The site on this Rrf2 family transcriptional regulator, from Candidatus Magasanikbacteria, posed a mixed chemical problem. Its helices and loops presented nonpolar side chains that needed covering, alongside backbone carbonyls and charged groups that would be costly to bury without a partner. The binder was a nanobody (VHH), numbered here sequentially along its chain. All structures were computed, and every binding outcome is a prediction drawn from them, not a measurement.

Target sequence: MFLINKQVDYAVQFLLVLASLPKKESLSLRIFSQNRNISFLFLQKIARALKAAGFIDASKGVRGGYFLKVDSQEITLKTVVEALEGKYNALACMKDSYDCPVTQLCLSKNVLSQVQMDILHTMEKYTLSKMATYK

Starting nanobody: QVQLVESGGGLVQAGGSLRLSCAASGFTFSIPSMWWYRQAPGKEREWVAAILIFNGEIWYADSVKGRFTISRDNAKNTVYLQMNSLKPEDTAVYYCNVSSLSSSGGKYSYWGQGTQVTVSA

Folding the sequences together gives this model.
Amino acid sequence: MFLINKQVDYAVQFLLVLASLPKKESLSLRIFSQNRNISFLFLQKIARALKAAGFIDASKGVRGGYFLKVDSQEITLKTVVEALEGKYNALACMKDSYDCPVTQLCLSKNVLSQVQMDILHTMEKYTLSKMATYK
Amino acid sequence: QVQLVESGGGLVQAGGSLRLSCAASGFTFSIPSMWWYRQAPGKEREWVAAILIFNGEIWYADSVKGRFTISRDNAKNTVYLQMNSLKPEDTAVYYCNVSSLSSSGGKYSYWGQGTQVTVSA
Repeated sequence: MFLINKQVDYAVQFLLVLASLPKKESLSLRIFSQNRNISFLFLQKIARALKAAGFIDASKGVRGGYFLKVDSQEITLKTVVEALEGKYNALACMKDSYDCPVTQLCLSKNVLSQVQMDILHTMEKYTLSKMATYK
Repeated sequence: QVQLVESGGGLVQAGGSLRLSCAASGFTFSIPSMWWYRQAPGKEREWVAAILIFNGEIWYADSVKGRFTISRDNAKNTVYLQMNSLKPEDTAVYYCNVSSLSSSGGKYSYWGQGTQVTVSA
């Protein structure tokens, strides 16, 4: 599984657009789908995951739509990836539930664990507000 | 002390054109997203067109696609809305909005006073 995939890419784009809305305004998924030429059903899946993670909420009323529920600094690339893909693990043996058959003999685990920590640390630095400053 | 001043509204016959301007001042930060909204009597405010800061992407509501064009002059800090083929249904007060994120993650959002557009049949 690639860490940054189409689902994560679209989720970041959607969150950035929500962050750019006027206060108290919301954006319908259908409008976002039409302007980005992205499947509405695919975006519904993404929106459900982002809502379950507490990043967005649905607006009530005839127009509907979504808005950011939290400050843009409370959302990071790491937390978006985790909301969509689950906890990141560079190797299967680094997963909490995985029982590695060669744990006592695995000479590379320490190095790869450090690489995983560095990757997660890097992703955590990219808040939604920081991501908004990139061109 | 961000200030937004809309201008260019007025009375026009159906099929006519108007060009709205939104002059922005007091910006000491990065260029934010710029939105045009409108509110007709007895209706909720609705978005019309936008320029998004992240990639300069331009969005239109379905009701105005092909008739309205949003543009920006960065040297003048001014956003324009060219409105062609106007219909009586376009009658509304048109508002400019500027929204951005601070480096600390707070959201800033500023509205202008609005400019009236009236399209007669």

Each mutant was compared with the parent, the best design up to that point, and replaced it only if it improved on it. Residues belong to the nanobody unless labelled as the target's.

S33L+F54Q altered CDR1 and CDR2. S33 had hydrogen-bonded to the backbone of target S20, and F54 had rested on target L16, S20 and A132. The pair was predicted to weaken binding greatly. No reliable complex emerged, plausibly because leucine lacks a hydroxyl and glutamine covers a nonpolar patch poorly.

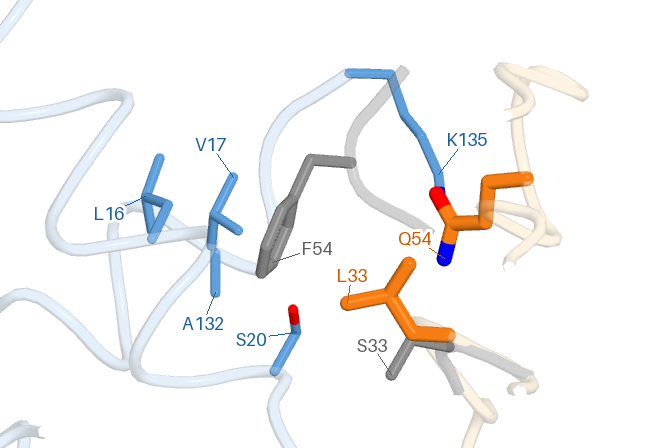
S33L+F54Q overlaid on the parent's pose near target L16, S20 and A132, with old side chains gray, new ones orange and target residues blue. The close-ups each come from a single predicted structure, whose polar contacts are dashed; the text follows the consensus of the predictions, so the two can differ.

N55D+Y108D replaced a CDR2 residue that grazed target R36 and a CDR3 residue with no consistent contact. The modelled nanobody was about as sticky as before, and the parent was retained. D55 still only brushed the arginine and D108 found no partner, so neither new charge appeared to be put to use.

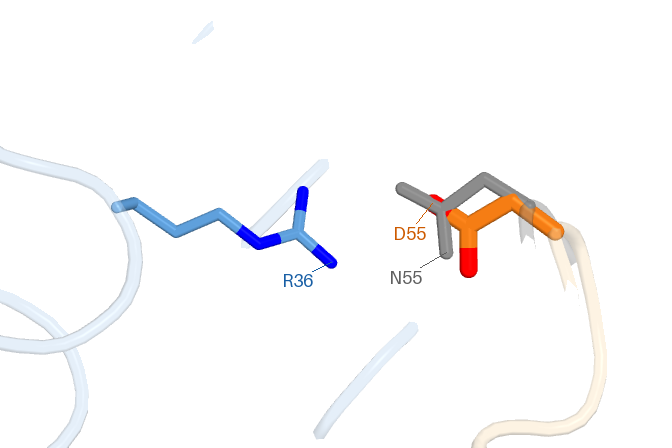
N55D beside target R36.

E57W+W59D changed two CDR2 residues. E57 had formed a salt bridge with target R36, while W59 had covered target V17, L27, I31, F32 and N35. The predicted effect was strongly unfavorable. The mutant had no dependable pose, probably because it removed a charge pair and put a carboxylate against a largely hydrophobic surface.

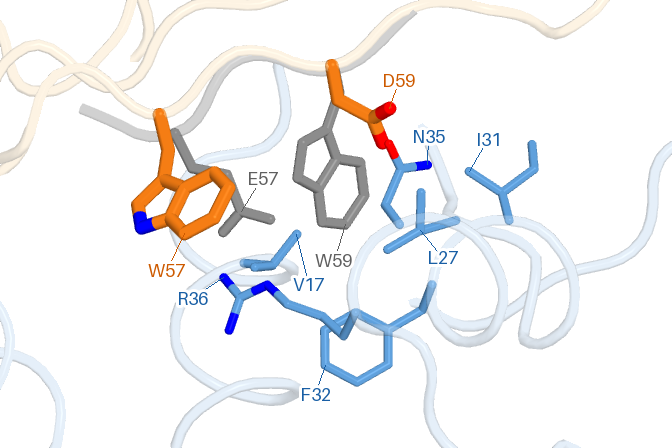
E57W+W59D overlaid on the parent's pose near target V17, L27, I31, F32, N35 and R36.

E57Q+S109N involved the same salt bridge and a CDR3 serine that lay against target P22 and K23, hydrogen-bonding to the latter's backbone. Computed binding fell sharply. With no trustworthy placement, either the lost charge or the larger amide at 109 could have been responsible.

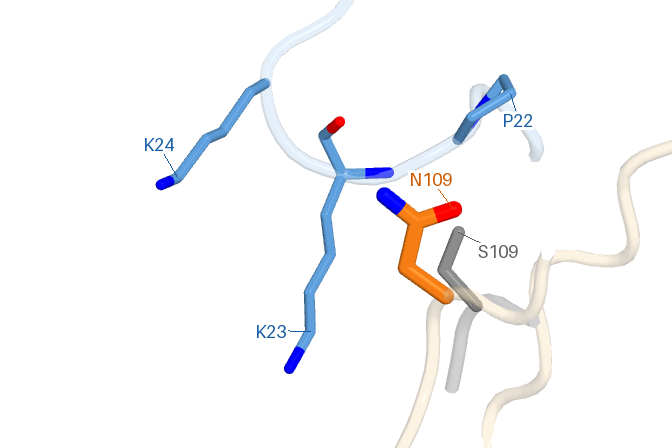
S109N overlaid on the parent's pose beside target P22, K23 and K24.

S99T+S104G concerned two marginal CDR3 contacts, S99 with target S20, L21 and P22, and S104 with target Q73. It made the modelled nanobody stickier and became the parent. T99 packed against target L21 and P22, while G104 skimmed target D71, Q73 and S129, and L101 lost its contact with target S72. The added methyl may have filled a gap, although glycine's flexibility could also have contributed.

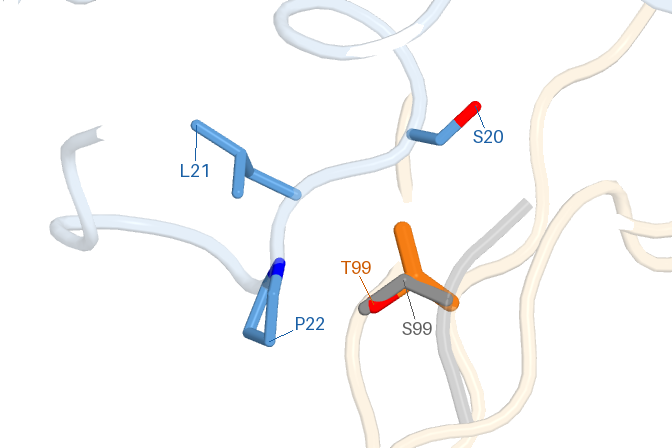
S99T beside target S20, L21 and P22.

L101R+S109G replaced the CDR3 leucine resting on target A19 and the serine bonded to the backbone of target K23. The prediction was highly unfavorable. No pose was well supported, perhaps because a long cation suited the alanine contact poorly, or because glycine gave up the serine's hydroxyl and packing.

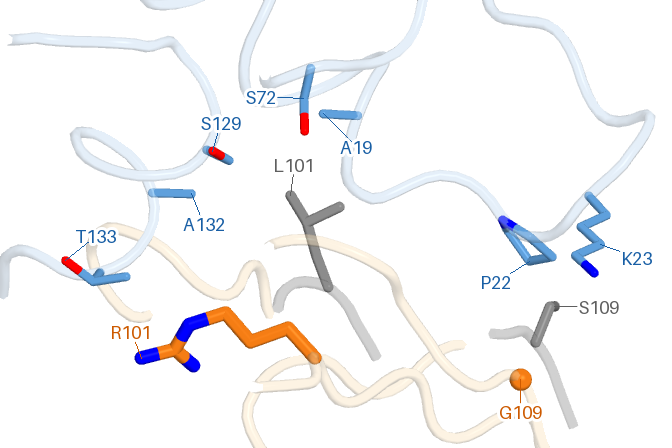
L101R+S109G near target A19, P22, K23, S72 and S129.

P32V+L101I changed a CDR1 proline with no stable contact and the leucine on target A19. The pair strengthened predicted binding and was carried forward. V32 settled on target S20 and A132, whereas I101 made only light contacts. S30 reached target T133, L52 met target V17, and the G104 backbone bonded to target Q73, although a few other contacts lapsed, including a hydrogen bond from the S103 backbone to target S129. Replacing the rigid proline may have let CDR1 fit more closely, but the two mutations were not separated.

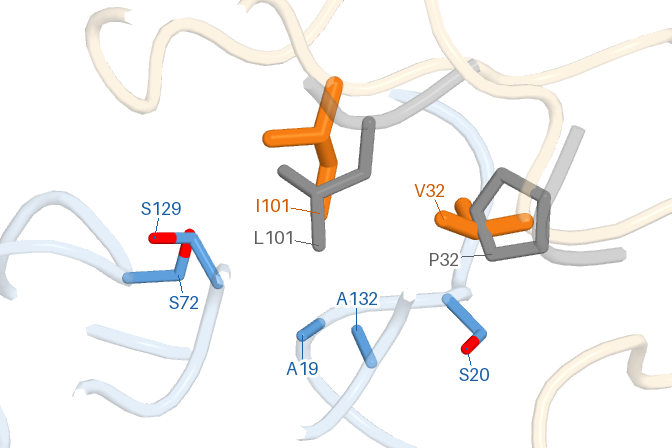
P32V+L101I near target A19, S20, S72, S129 and A132.

S30T+S33I enlarged two CDR1 serines, one on target T133 and the other packed against and hydrogen-bonded to target S20. The modelled nanobody became far less sticky. Both new residues kept their packing partners, but I33 could not supply the hydrogen bond. L52, F54 and W59 each lost a contact while new ones formed elsewhere, suggesting that the extra bulk had shifted the interface.

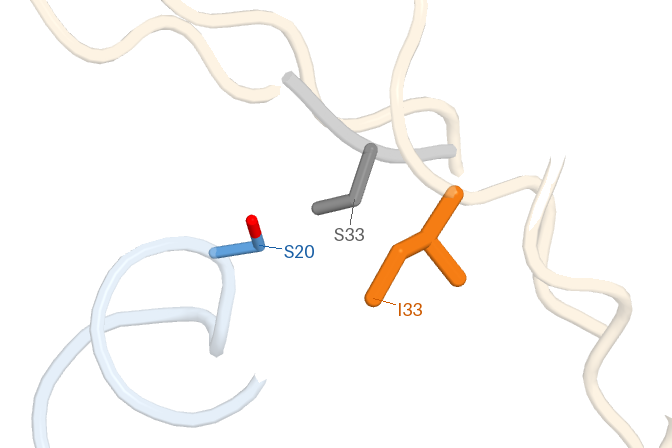
S33I beside target S20.

S30K+W35F replaced the serine on target T133 and the CDR1 tryptophan covering target L21 and P22. The computed effect was unfavorable. K30 had no lasting contact, and although F35 retained both partners, V32 and S33 disengaged from target S20. Either the long lysine or the smaller ring may have unsettled CDR1.

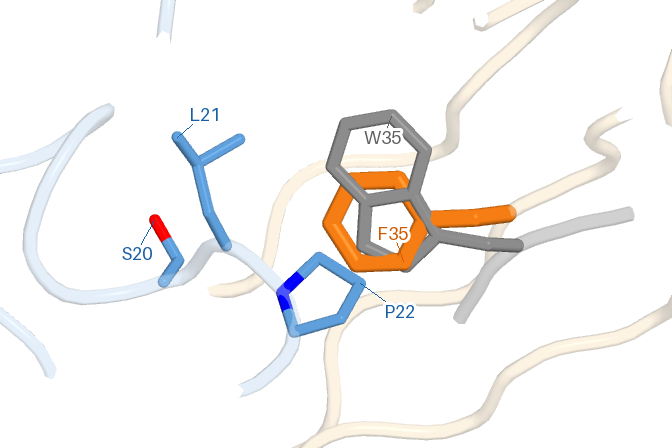
W35F beside target S20, L21 and P22.

L52M+S109Y changed the CDR2 leucine on target V17 and the serine against target P22 and K23. Predicted binding weakened. M52 merely grazed its neighbors, and Y109 kept the packing but not the backbone hydrogen bond. F54, W59 and T99 also lost contacts, and these losses apparently outweighed gains such as a hydrogen bond between Y37 and target E25.

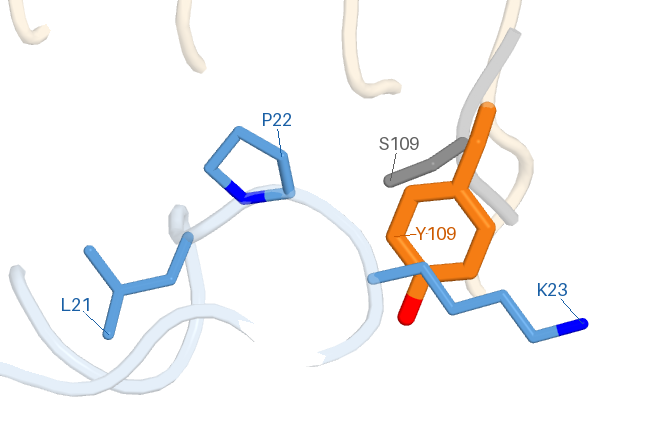
S109Y beside target L21, P22 and K23.

W35H+S109I altered two residues flanking target P22, with W35 also touching target L21 and S109 bonded to target K23. The nanobody was rendered much less sticky in the model. It adopted no convincing pose, consistent with histidine offering less nonpolar surface and isoleucine offering no side-chain hydrogen bond.

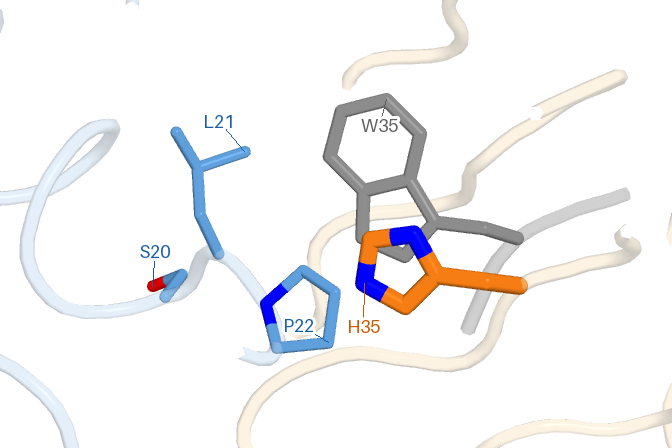
W35H beside target S20, L21 and P22.

L52A+E57K shortened the leucine on target V17 and reversed the charge paired with target R36. The predicted effect was severely unfavorable. The complex could not be placed reliably. Lysine would be expected to repel the arginine, and alanine may have left a gap over the valine.

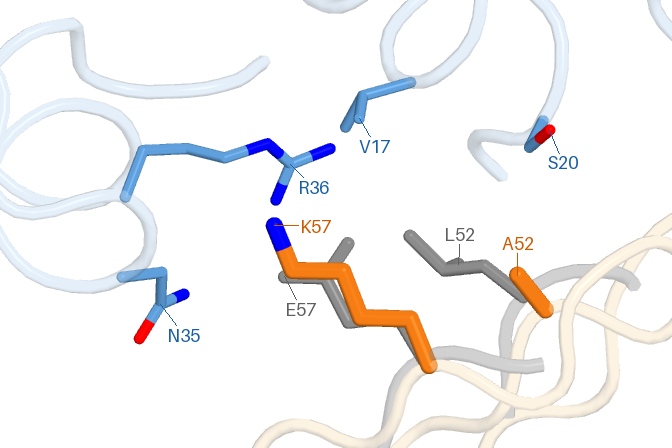
L52A+E57K overlaid on the parent's pose near target V17, S20, N35 and R36.

V32H+W59N replaced the valine on target S20 and A132 and the tryptophan spanning target V17, L27, I31 and N35. Modelled binding weakened markedly. No credible pose remained. Asparagine was probably too small and polar to stand in for the indole, and histidine may have crowded the valine's niche.

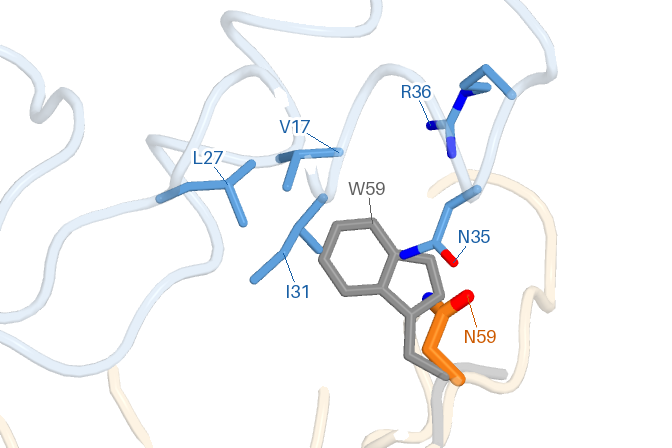
W59N overlaid on the parent's pose near target V17, L27, I31, N35 and R36.

S33E+G105N changed the serine bonded to target S20 and a CDR3 glycine that brushed target D71, S72, Q73 and S129. The mutant was predicted to be far less sticky. Its position was uncertain, but a charged glutamate cannot donate a hydrogen bond to a backbone carbonyl, making it a likely contributor.

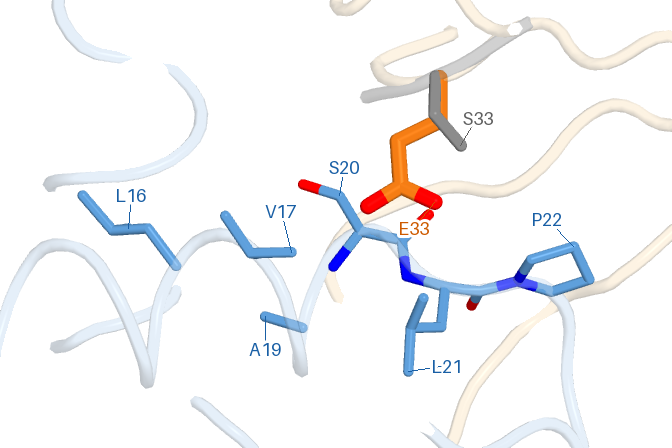
S33E overlaid on the parent's pose near target V17, A19, S20 and L21.

E57Q+K107P neutralized the partner of target R36 and replaced a CDR3 lysine that lay on target A19 and K23 and bonded to the backbones of target L18, A19 and L21. The computed effect was very unfavorable. The nanobody moved to a different pose, with P107 on target G54, F55 and A83 and Q57 faintly touching target C106 and L112. Losing two polar anchors probably released it from the original site.

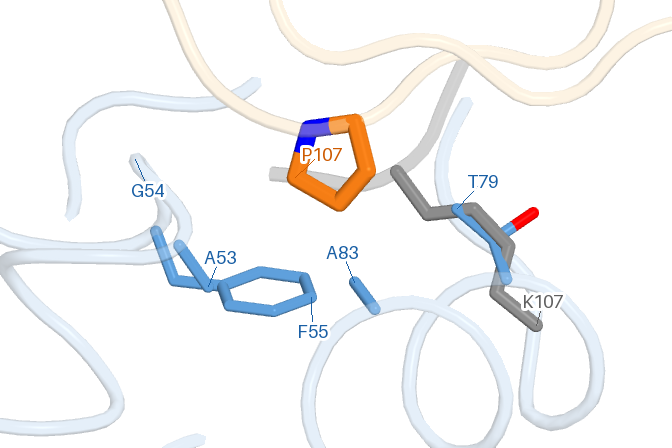
K107P near target G54, F55 and A83, with the parent overlaid on the new pose.

N55D+E57D changed two residues facing target R36, the first barely in contact and the second salt-bridged to it. The pair strengthened predicted binding and became the parent. Both aspartates formed salt bridges with the arginine, W59 packed against it, and I101 gained target S129, while T99 lost target P22. N55D had formed no such bridge when paired with Y108D in an earlier background, so the shorter acid at 57 may have let the two share the arginine.

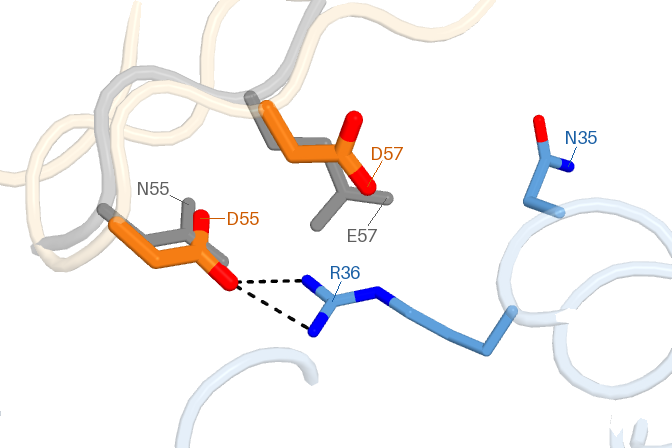
N55D+E57D beside target N35 and R36.

W35N+F54D replaced the aromatic residues on target L21 and P22 and on target L16, V17 and A132. The modelled nanobody became much less sticky. N35 retained only target P22, D54 just reached target Y134 and K135, and D55 lost its salt bridge. Small polar groups apparently could not cover the two hydrophobic patches.

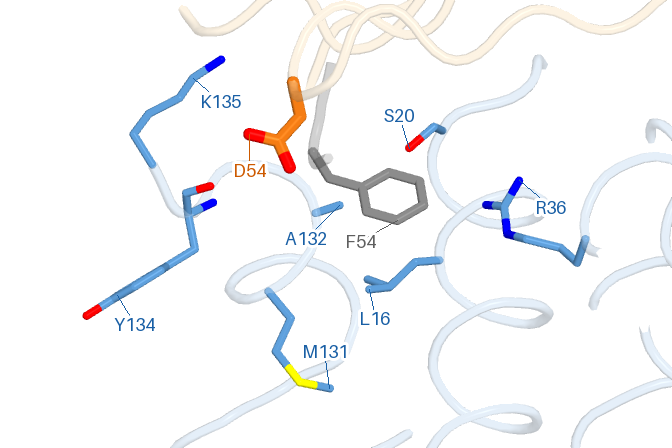
W35N+F54D at position 54, near target L16, S20, A132, Y134 and K135.

The best design overall carried P32V+N55D+E57D+S99T+L101I+S104G. Its interface was modelled with confidence, and its predicted binding was far better than that of the starting nanobody.

Final nanobody: QVQLVESGGGLVQAGGSLRLSCAASGFTFSIVSMWWYRQAPGKEREWVAAILIFDGDIWYADSVKGRFTISRDNAKNTVYLQMNSLKPEDTAVYYCNVTSISSGGGKYSYWGQGTQVTVSA

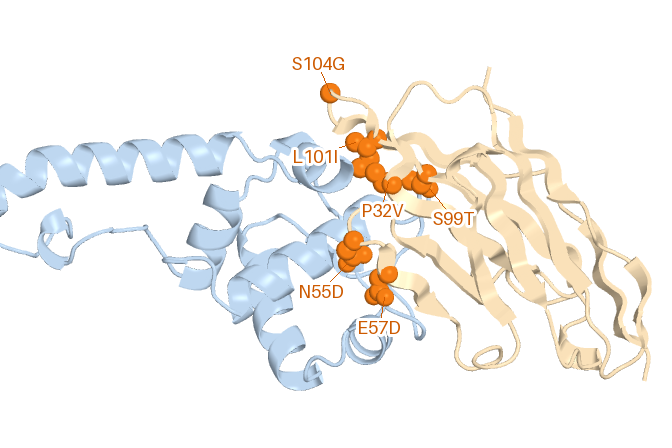
The whole final complex, with the target pale blue, the nanobody pale orange and side chains that differ from the start shown as orange spheres.

Because mutations were made in pairs, the requirements of individual positions remained inferences. The predictions favored large aromatic residues over the target's nonpolar patches: W35 on target L21 and P22, F54 on target L16, V17 and A132, and W59 across target V17, L27, I31 and F32. Aliphatic V32, L52 and I101 filled in around them, and threonine and glycine were favored together at 99 and 104. The polar anchors were small hydroxyl residues at 33 and 109 and a lysine at 107, all bonded to the target backbone between L18 and K23. Negative charge was favored opposite target R36, best supplied by aspartates at 55 and 57, and framework E44 also paired with target R63. The predictions argued against polar replacements for the aromatics, a neutral or positive residue at 57, and substitutions that sacrificed the backbone hydrogen bonds of S33, K107 or S109.